# Reading a nanobody interface on an IS110 family transposase

A tyrosine projects from a helix of the target, an IS110 family transposase from a Nitrososphaeria archaeon, beside a patch of aliphatic side chains edged with charged ones. The binder is a nanobody. Nothing here was measured: all structures and effects on binding are computed.

Target, possibly a single domain: MRPLLMKEEMLYKNLQRIQNSSIVGVDVGSGVKILEKIIDDVRKEVIDRAIKMIPGSTNTAKYLGLDTDDINGLTGLAGLLVHNKSASYRKSIKYLGLYKAKDRDAWKIKKYSSKAQRHLTMLTNAILRKNGETSALRYRDLRKILKVVIEARKQMALAGGLGYKPW

Starting nanobody: QVQLQESGGGLVQAGGSLRLSCAASGSNFSSYNMGWYRQAPGKLRELVAAITTSGSTFYADSVKGRFTISRDNAKNTVYLQMNSLKAEDTAVYYCNAFRIRNLGLQEYWGQGTQVTVSS

A model of the two together, with the target as the first chain:
């Protein structure tokens, strides 16, 4: 999972560099479209591997209301579950660096996973788009979705496991 | 705002069947995922079955093959068909409606209905 997630992140950063350096009215469209297609294909492979390798990933996505064709949301969920393995909300917000303003000085020296935070951001944006909502994506917004993900995983563990089959 | 009312609980012999119903009042029933939870005395409330807005279903391992969740959006109702009941299925069963809005879990609960399975 991790090497494939690293490939996806590298490709996305290259896309951002191209888009950020583009001059309005200059045609970079065909190169951007090819790179976007390659990124989507890598994201689809991430999702396929997550279904096979991460217990309950499909059911977690269903709990969050993600459609099976939401490539960006499902990739965000998969990456979050690969990088953040804690079932504890408190440990997860520390690992993701999602501290509250009052706790900032106590946490400013600690390392956090920017990769896990990026994946949570992808997931949060997908949920906002699905619901027709907008957000400034402050740390409190990311913490809200993180809490829902952890609750979903807890409910699936109580139901007898983190993997299900359709009837 | 959604209000939920369960019905169909009761006493049943082991191996028997019951059908629970949950009638929803309020707006936008079709926008909520629906679930059934149960709680036995001294135990945590657990998810039994859920059905999404698109009709996808989820079942706890302990009830797979015995229970079936369904929904009727025209009647604002979700059902739990419970077959081959066992003593360990004895619990209060709660209907749940949930969705994500404003980045948070928007959730409503019914008052519960008792299911008792006798040997």
């Amino acid at each position: 999972m991790r090497p494939l997630l690293m490939k996806e992140e590298m490709l996305y950063k290259n896309l951002q560099r191209i888009q950020n350096s583009s001059i309005v009215g200059v045609d970079v469209g065909s190169g951007v479209k090819i790179l976007e297609k390659i990124i989507d294909d890598v994201r689809k492979e991430v999702i396929d591997r997550a279904i096979k390798m991460i217990p309950g990933s499909t059911n977690t996505a269903k709990y969050l209301g993600l459609d099976t064709d939401d490539i960006n949301g499902l990739t965000g969920l998969a990456g979050l579950l690969v990088h953040n393995k804690s079932a504890s909300y408190r440990k997860s917000i520390k690992y993701l660096g999602l501290y509250k303003a009052k706790d900032r000085d106590a946490w400013k020296i600690k390392k956090y996973s920017s990769k896990a935070q990026r994946h949570l951001t992808m997931l949060t944006n997908a949920i906002l788009r699905k619901n027709g909502e907008t957000s400034a994506l402050r740390y409190r917004d990311l913490r809200k979705i993180l809490k829902v993900v952890i609750e979903a995983r807890k409910q699936m563990a109580l139901a007898g496991g983190l993997g299900y089959k359709p009837w | 705002q959604v209000q939920l009312q369960e019905s169909g609980g009761g006493l049943v012999q082991a191996g028997g069947s019951l059908r629970l119903s949950c009638a929803a009042s309020g707006s936008n029933f079709s926008s909520y995922n629906m679930g059934w939870y149960r709680q036995a005395p001294g135990k945590l409330r657990e998810l039994v079955a859920a059905i999404t807005t698109s009709g996808s279903t989820f079942y706890a391992d302990s009830v797979k093959g015995r229970f079936t969740i369904s929904r009727d959006n025209a009647k604002n109702t979700v059902y739990l068909q419970m077959n081959s009941l066992k003593a360990e299925d004895t619990a209060v069963y709660y209907c749940n409606a949930f969705r994500i809005r404003n980045l948070g879990l928007q959730e409503y609960w019914g008052q519960g209905t008792q299911v008792t399975v006798s040997s």

Numbering is sequential along each chain, with no antibody scheme. Each variant substitutes residues in the incumbent, the best nanobody so far, and is compared with it.

## Variant 1

How does Asn33Ile/Arg101Gln change affinity for the target?

It probably lowers it, and no reliable binding pose emerges. In the incumbent, Asn33 of CDR1 grazes target Tyr63, while Arg101 of CDR3 lies against target Asn131 and hydrogen-bonds to it. The shorter glutamine may miss that partner, though either substitution could be responsible.

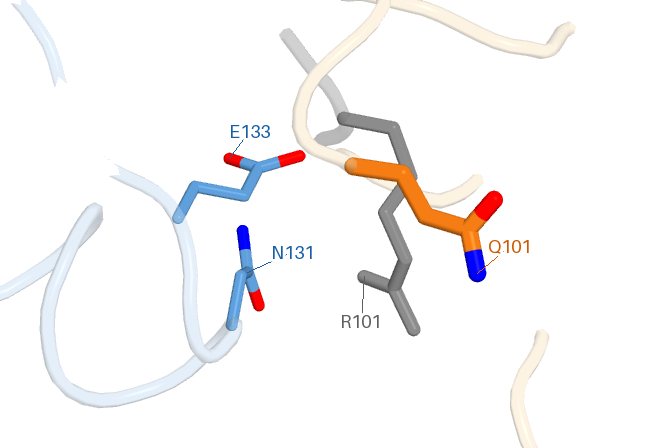
Arg101Gln is overlaid on the incumbent's pose near Asn131 and Glu133, with the old side chain gray, the new one orange and target residues blue. In every panel, a dashed line is a polar contact in that particular model; the text follows the consensus of the predictions, so the two can differ.

## Variant 2

Should Ile100Leu/Leu105Phe be a priority to make?

No, predicted binding falls steeply, leaving the pose uncertain. In CDR3, Ile100 nestles against target Leu64, Ile127 and Val148, and Leu105 brushes target Tyr63 and Val148. Both replacements are hydrophobic, so the trouble may be altered branching or added bulk.

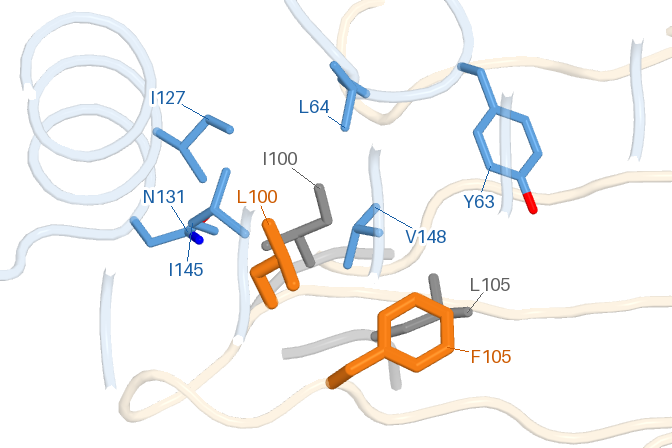
Ile100Leu/Leu105Phe is shown with target Tyr63, Leu64, Ile127 and Val148.

## Variant 3

Does Phe98His bind more tightly than the incumbent?

Yes, it is predicted to, and it becomes the incumbent. Phe98 in CDR3 rests against target Tyr63. Histidine keeps that ring contact and adds a hydrogen bond to the tyrosine's backbone, a plausible source of the gain.

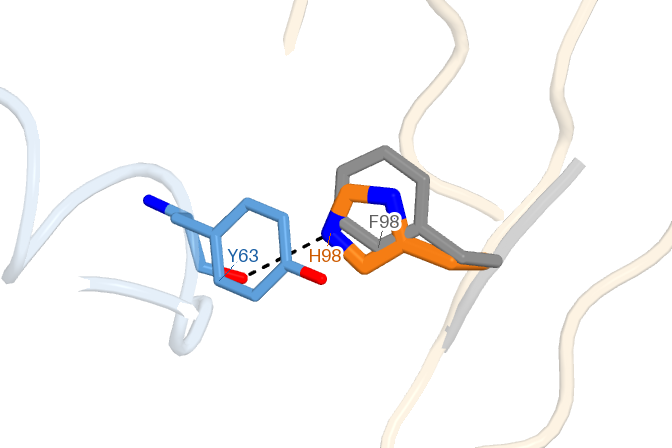
Phe98His is shown beside target Tyr63.

## Variant 4

What does Ile100Asn/Asn102Lys do to affinity?

It probably lowers it greatly, and the model cannot place the binder with confidence. Asparagine brings an amide to Ile100's hydrophobic niche, a likely cost. Asn102 bonds to target Glu133 through its backbone, so lysine's effect is harder to judge.

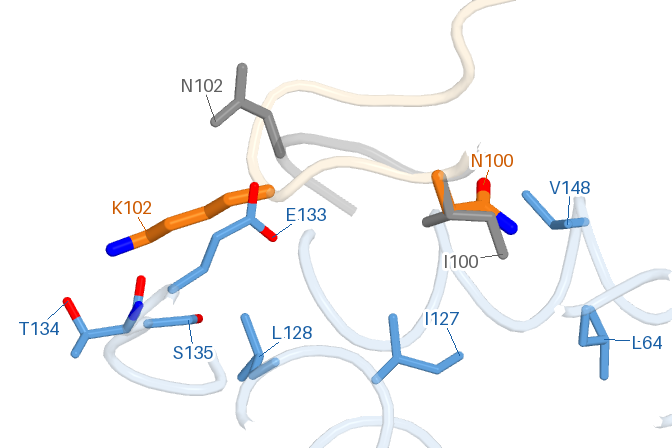
Ile100Asn/Asn102Lys is overlaid on the incumbent's pose near target Leu64, Ile127, Glu133 and Val148.

## Variant 5

Is Arg101Lys/Leu103Arg worth prioritizing?

No, binding is expected to drop sharply, and no dependable pose is found. Leu103 in CDR3 sits among target Thr124, Leu128, Asp141, Lys144 and Ile145, a pocket that may suit a long, charged arginine poorly. Lysine might also forfeit Arg101's bond to target Asn131.

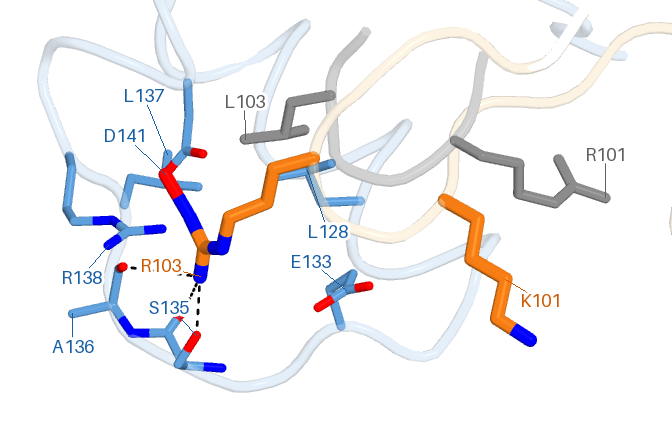
Arg101Lys/Leu103Arg is shown with target Leu128, Glu133, Ser135 and Asp141.

## Variant 6

Does His98Phe/Glu107Gln hold the target more tightly?

Yes, by prediction, and both substitutions carry forward. Phe98 still meets target Tyr63 but gives up histidine's hydrogen bond. Glu107 in CDR3 skimmed that tyrosine; Gln107 has no lasting contact, while binder Leu105 now settles against the ring.

Only Glu107Gln separates this variant from the starting nanobody, so it accounts for the net gain. Removing the charge may help the loop sit against the target.

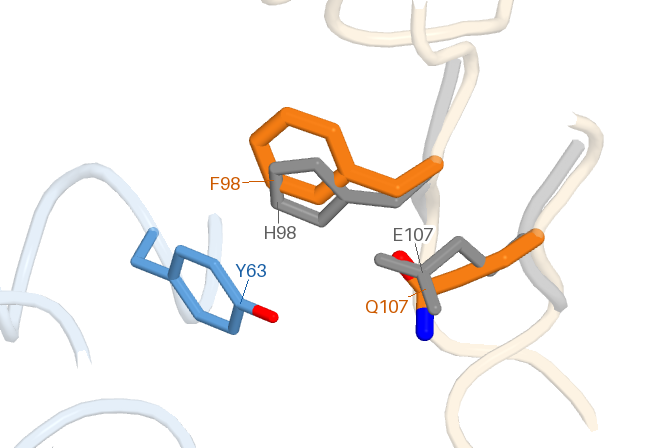
His98Phe/Glu107Gln is shown with target Tyr63.

## Variant 7

How does Leu103Pro affect affinity?

It probably lowers it drastically, with no trustworthy pose remaining. This lone substitution shows that position 103 matters. Proline probably cannot reach into the pocket around target Leu128 and Ile145, and it also constrains the loop's backbone.

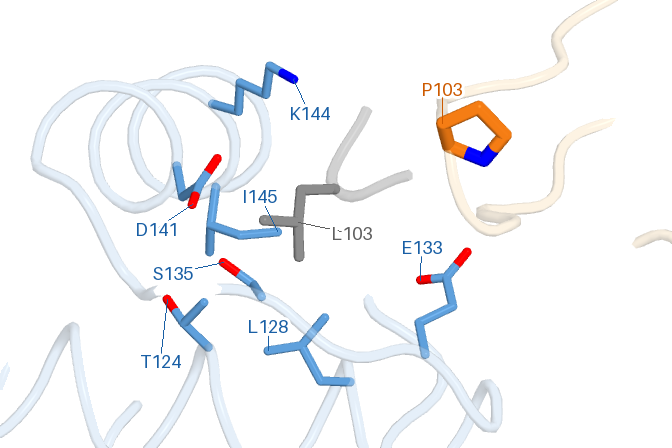
Leu103Pro is overlaid on the incumbent's pose near target Thr124, Leu128, Lys144 and Ile145.

## Variant 8

Should Ser56Pro/Ile100Tyr be prioritized?

No, modelled binding is much weaker and the pose is unresolved. Ser56 in CDR2 touches target Lys62, and proline could distort that loop. Tyrosine may equally overfill Ile100's niche beside target Leu64 and Val148.

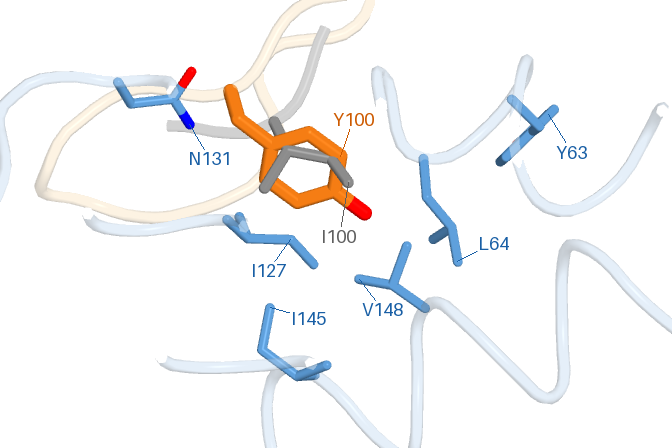
Ile100Tyr is overlaid on the incumbent's pose near target Leu64, Ile127 and Val148.

## Variant 9

Is Ile100Leu/Leu103Met a tighter binder than the incumbent?

No, it is predicted to be far weaker, without a convincing pose. Both side chains stay hydrophobic and similar in size. At least one of their sites therefore seems to need a particular shape.

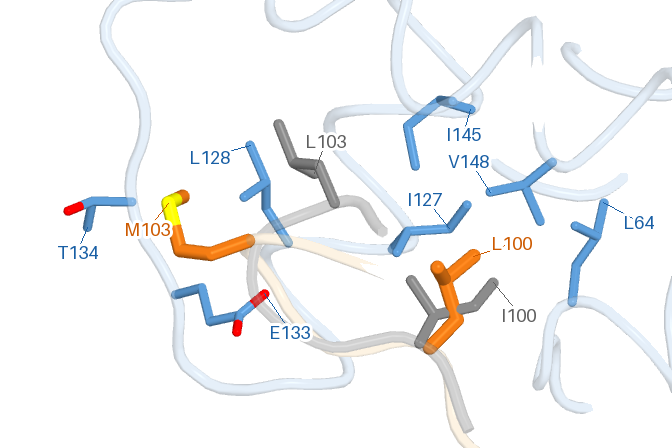
Ile100Leu/Leu103Met is overlaid on the incumbent's pose near target Leu64, Ile127, Leu128 and Ile145.

## Variant 10

How does Phe58Leu/Leu105Ala change affinity?

It probably lowers it. In CDR2, Leu58 keeps phenylalanine's contacts with target Asn59 and Met156, but Ala105 loses target Tyr63 and only grazes Val148. Binder Asn33 gains a hydrogen bond to the backbone of Tyr63, and framework Leu47 reaches Met156. Lost packing at 105 may outweigh these additions, although that substitution is not tested alone.

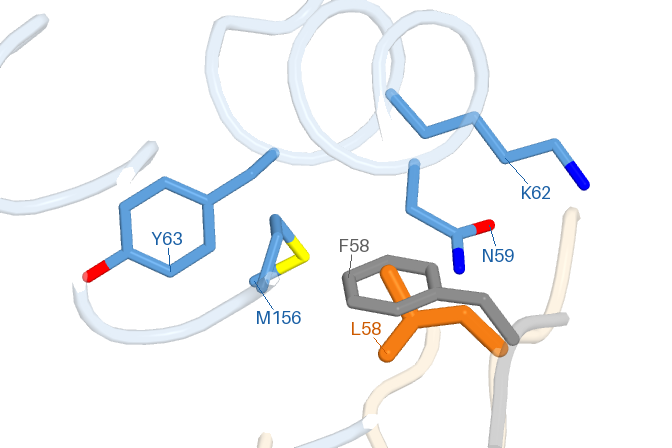
Phe58Leu is shown with target Asn59, Lys62, Tyr63 and Met156.

## Variant 11

Does Phe58Tyr deserve priority?

No, predicted binding falls a long way, and the binder shifts position. The ring leaves target Asn59 and Met156 for Thr58, Lys62 and Thr68, and hydrogen-bonds to the backbone of Leu66. Binder Arg101 gains packing against target Asn131. The original site may have no room or partner for the added hydroxyl.

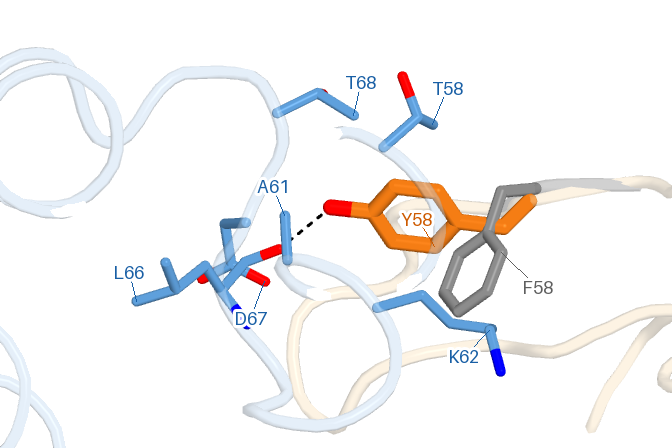
Phe58Tyr is shown near target Thr58, Lys62, Leu66 and Thr68, with the old binder overlaid on the new pose.

## Variant 12

Does Leu103Glu/Leu105Glu bind more tightly?

No, computed binding is far weaker, and no clear pose survives. Carboxylates replace the leucines that fill the target's Leu128 pocket and cover its Tyr63. Burying charge is probably costly, and although target Lys144 is near position 103, so is the like-charged Asp141.

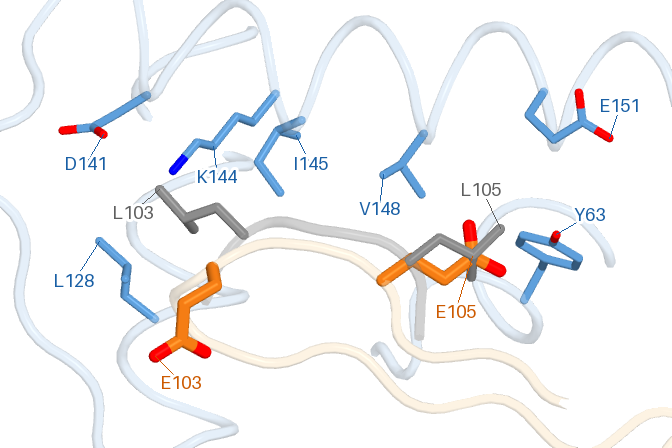
Leu103Glu/Leu105Glu is overlaid on the incumbent's pose near target Tyr63, Leu128, Asp141 and Lys144.

## Variant 13

What happens to affinity with Ser56Val/Phe58Tyr?

It probably drops a great deal, and the binder's placement becomes doubtful. Tyr58 alone already carries a large predicted cost. Valine in place of the serine beside target Lys62 offers no rescue, and its own effect is unknown.

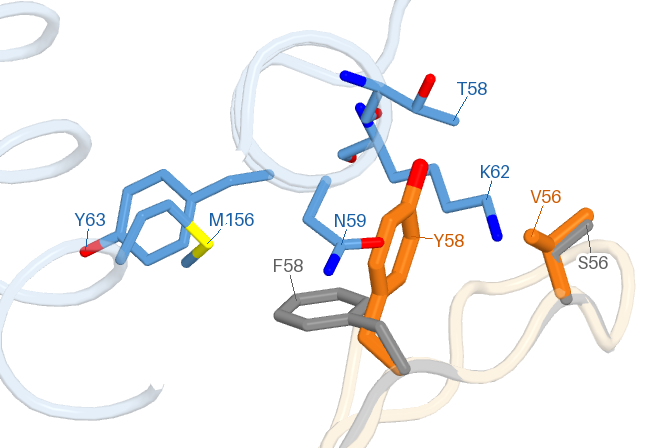
Ser56Val/Phe58Tyr is overlaid on the incumbent's pose near target Asn59, Lys62 and Met156.

## Variant 14

Should Arg101Lys/Leu103Gly be made early?

No, expected binding falls heavily, with no credible pose. Glycine leaves no side chain for the pocket at target Leu128 and Ile145. That could explain the result, but lysine may also weaken the bond to target Asn131.

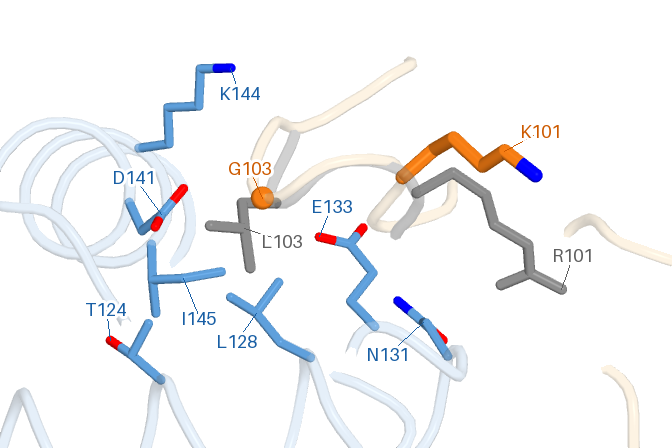
Arg101Lys/Leu103Gly is shown with target Leu128, Asn131, Lys144 and Ile145.

## Variant 15

Does Phe98Ile grip the target more tightly?

No, it is modelled as much weaker. Ile98 still touches target Tyr63, but binder Leu105 moves from that tyrosine to target Val148. The contacts only partly explain so large a loss. A flat ring, which phenylalanine and histidine share, may fit here better.

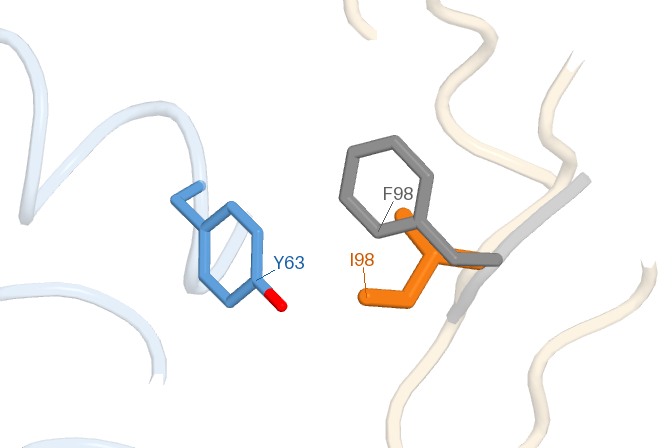
Phe98Ile is shown beside target Tyr63.

## Variant 16

How does Asn33Glu/Leu103Val alter affinity?

It probably lowers it severely, and the pose cannot be trusted. Valine is shorter than leucine and may underfill the target's Leu128 pocket. Glu33 also puts a charge where asparagine skimmed target Tyr63, so the cause remains open.

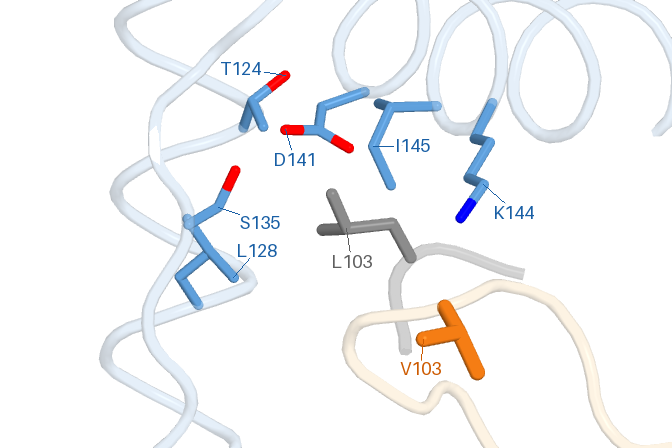
Leu103Val is overlaid on the incumbent's pose near target Thr124, Leu128, Lys144 and Ile145.

## Variant 17

Should Phe58Ile/Gly104Glu be prioritized?

Yes, predicted binding rises, and it becomes the incumbent. Ile58 keeps target Asn59 and Met156 and adds Lys62 and Tyr63. In CDR3, Gly104 was only just in reach of target Val148, whereas Glu104 lies along target Lys144 and forms a salt bridge with it. Binder Leu105 also gains Val148. Broader packing and charge pairing could both help, and their shares cannot be separated.

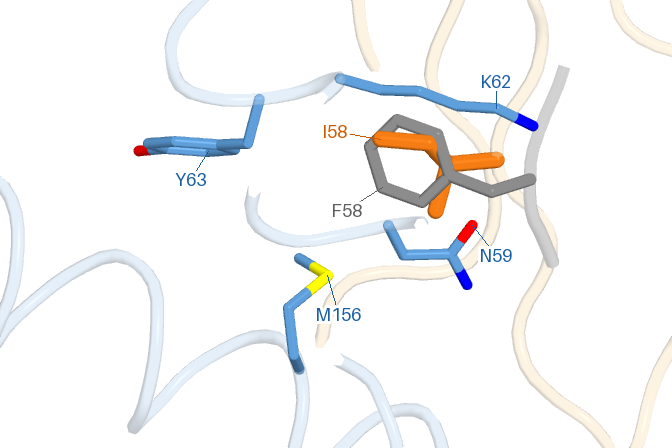
Phe58Ile is shown with target Asn59, Lys62, Tyr63 and Met156.

## What this target wants from a binder

The best design carries Phe58Ile/Gly104Glu/Glu107Gln. It is predicted to bind far better than the starting nanobody, through a confidently modelled interface.

Its sequence: QVQLQESGGGLVQAGGSLRLSCAASGSNFSSYNMGWYRQAPGKLRELVAAITTSGSTIYADSVKGRFTISRDNAKNTVYLQMNSLKAEDTAVYYCNAFRIRNLELQQYWGQGTQVTVSS

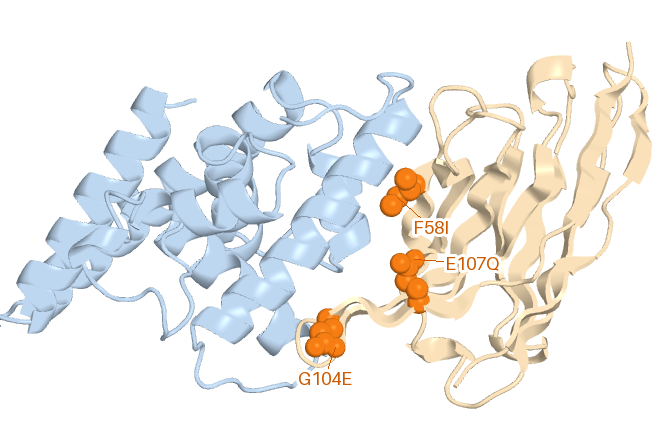
The final complex shows the target in pale blue, the binder in pale orange and side chains that differ from the start as orange spheres.

The predictions favor a closely fitted, hydrophobic CDR3: Leu103 against target Thr124 and Leu128, and Ile100 against target Leu64 and Val148. Every variant altering either fares far worse, even with conservative replacements, although only Leu103Pro is tested alone. Target Tyr63 appears best served by a ring at binder position 98, with Leu105 alongside.

Around this core, the predictions favor neutral Gln107 and the combination of Ile58, against target Asn59, Lys62, Tyr63 and Met156, with Glu104, paired to target Lys144. The best design also keeps Arg101's hydrogen bond to target Asn131 and backbone bonds from binder Thr57, Asp61, Ile100 and Asn102 to target Lys62, Ala159, Asn131 and Glu133, respectively.

The clearest things to avoid are tyrosine at 58, isoleucine at 98 and proline at 103. Paired substitutions also argue against charging, shrinking or reshaping the side chains at 100, 103 and 105.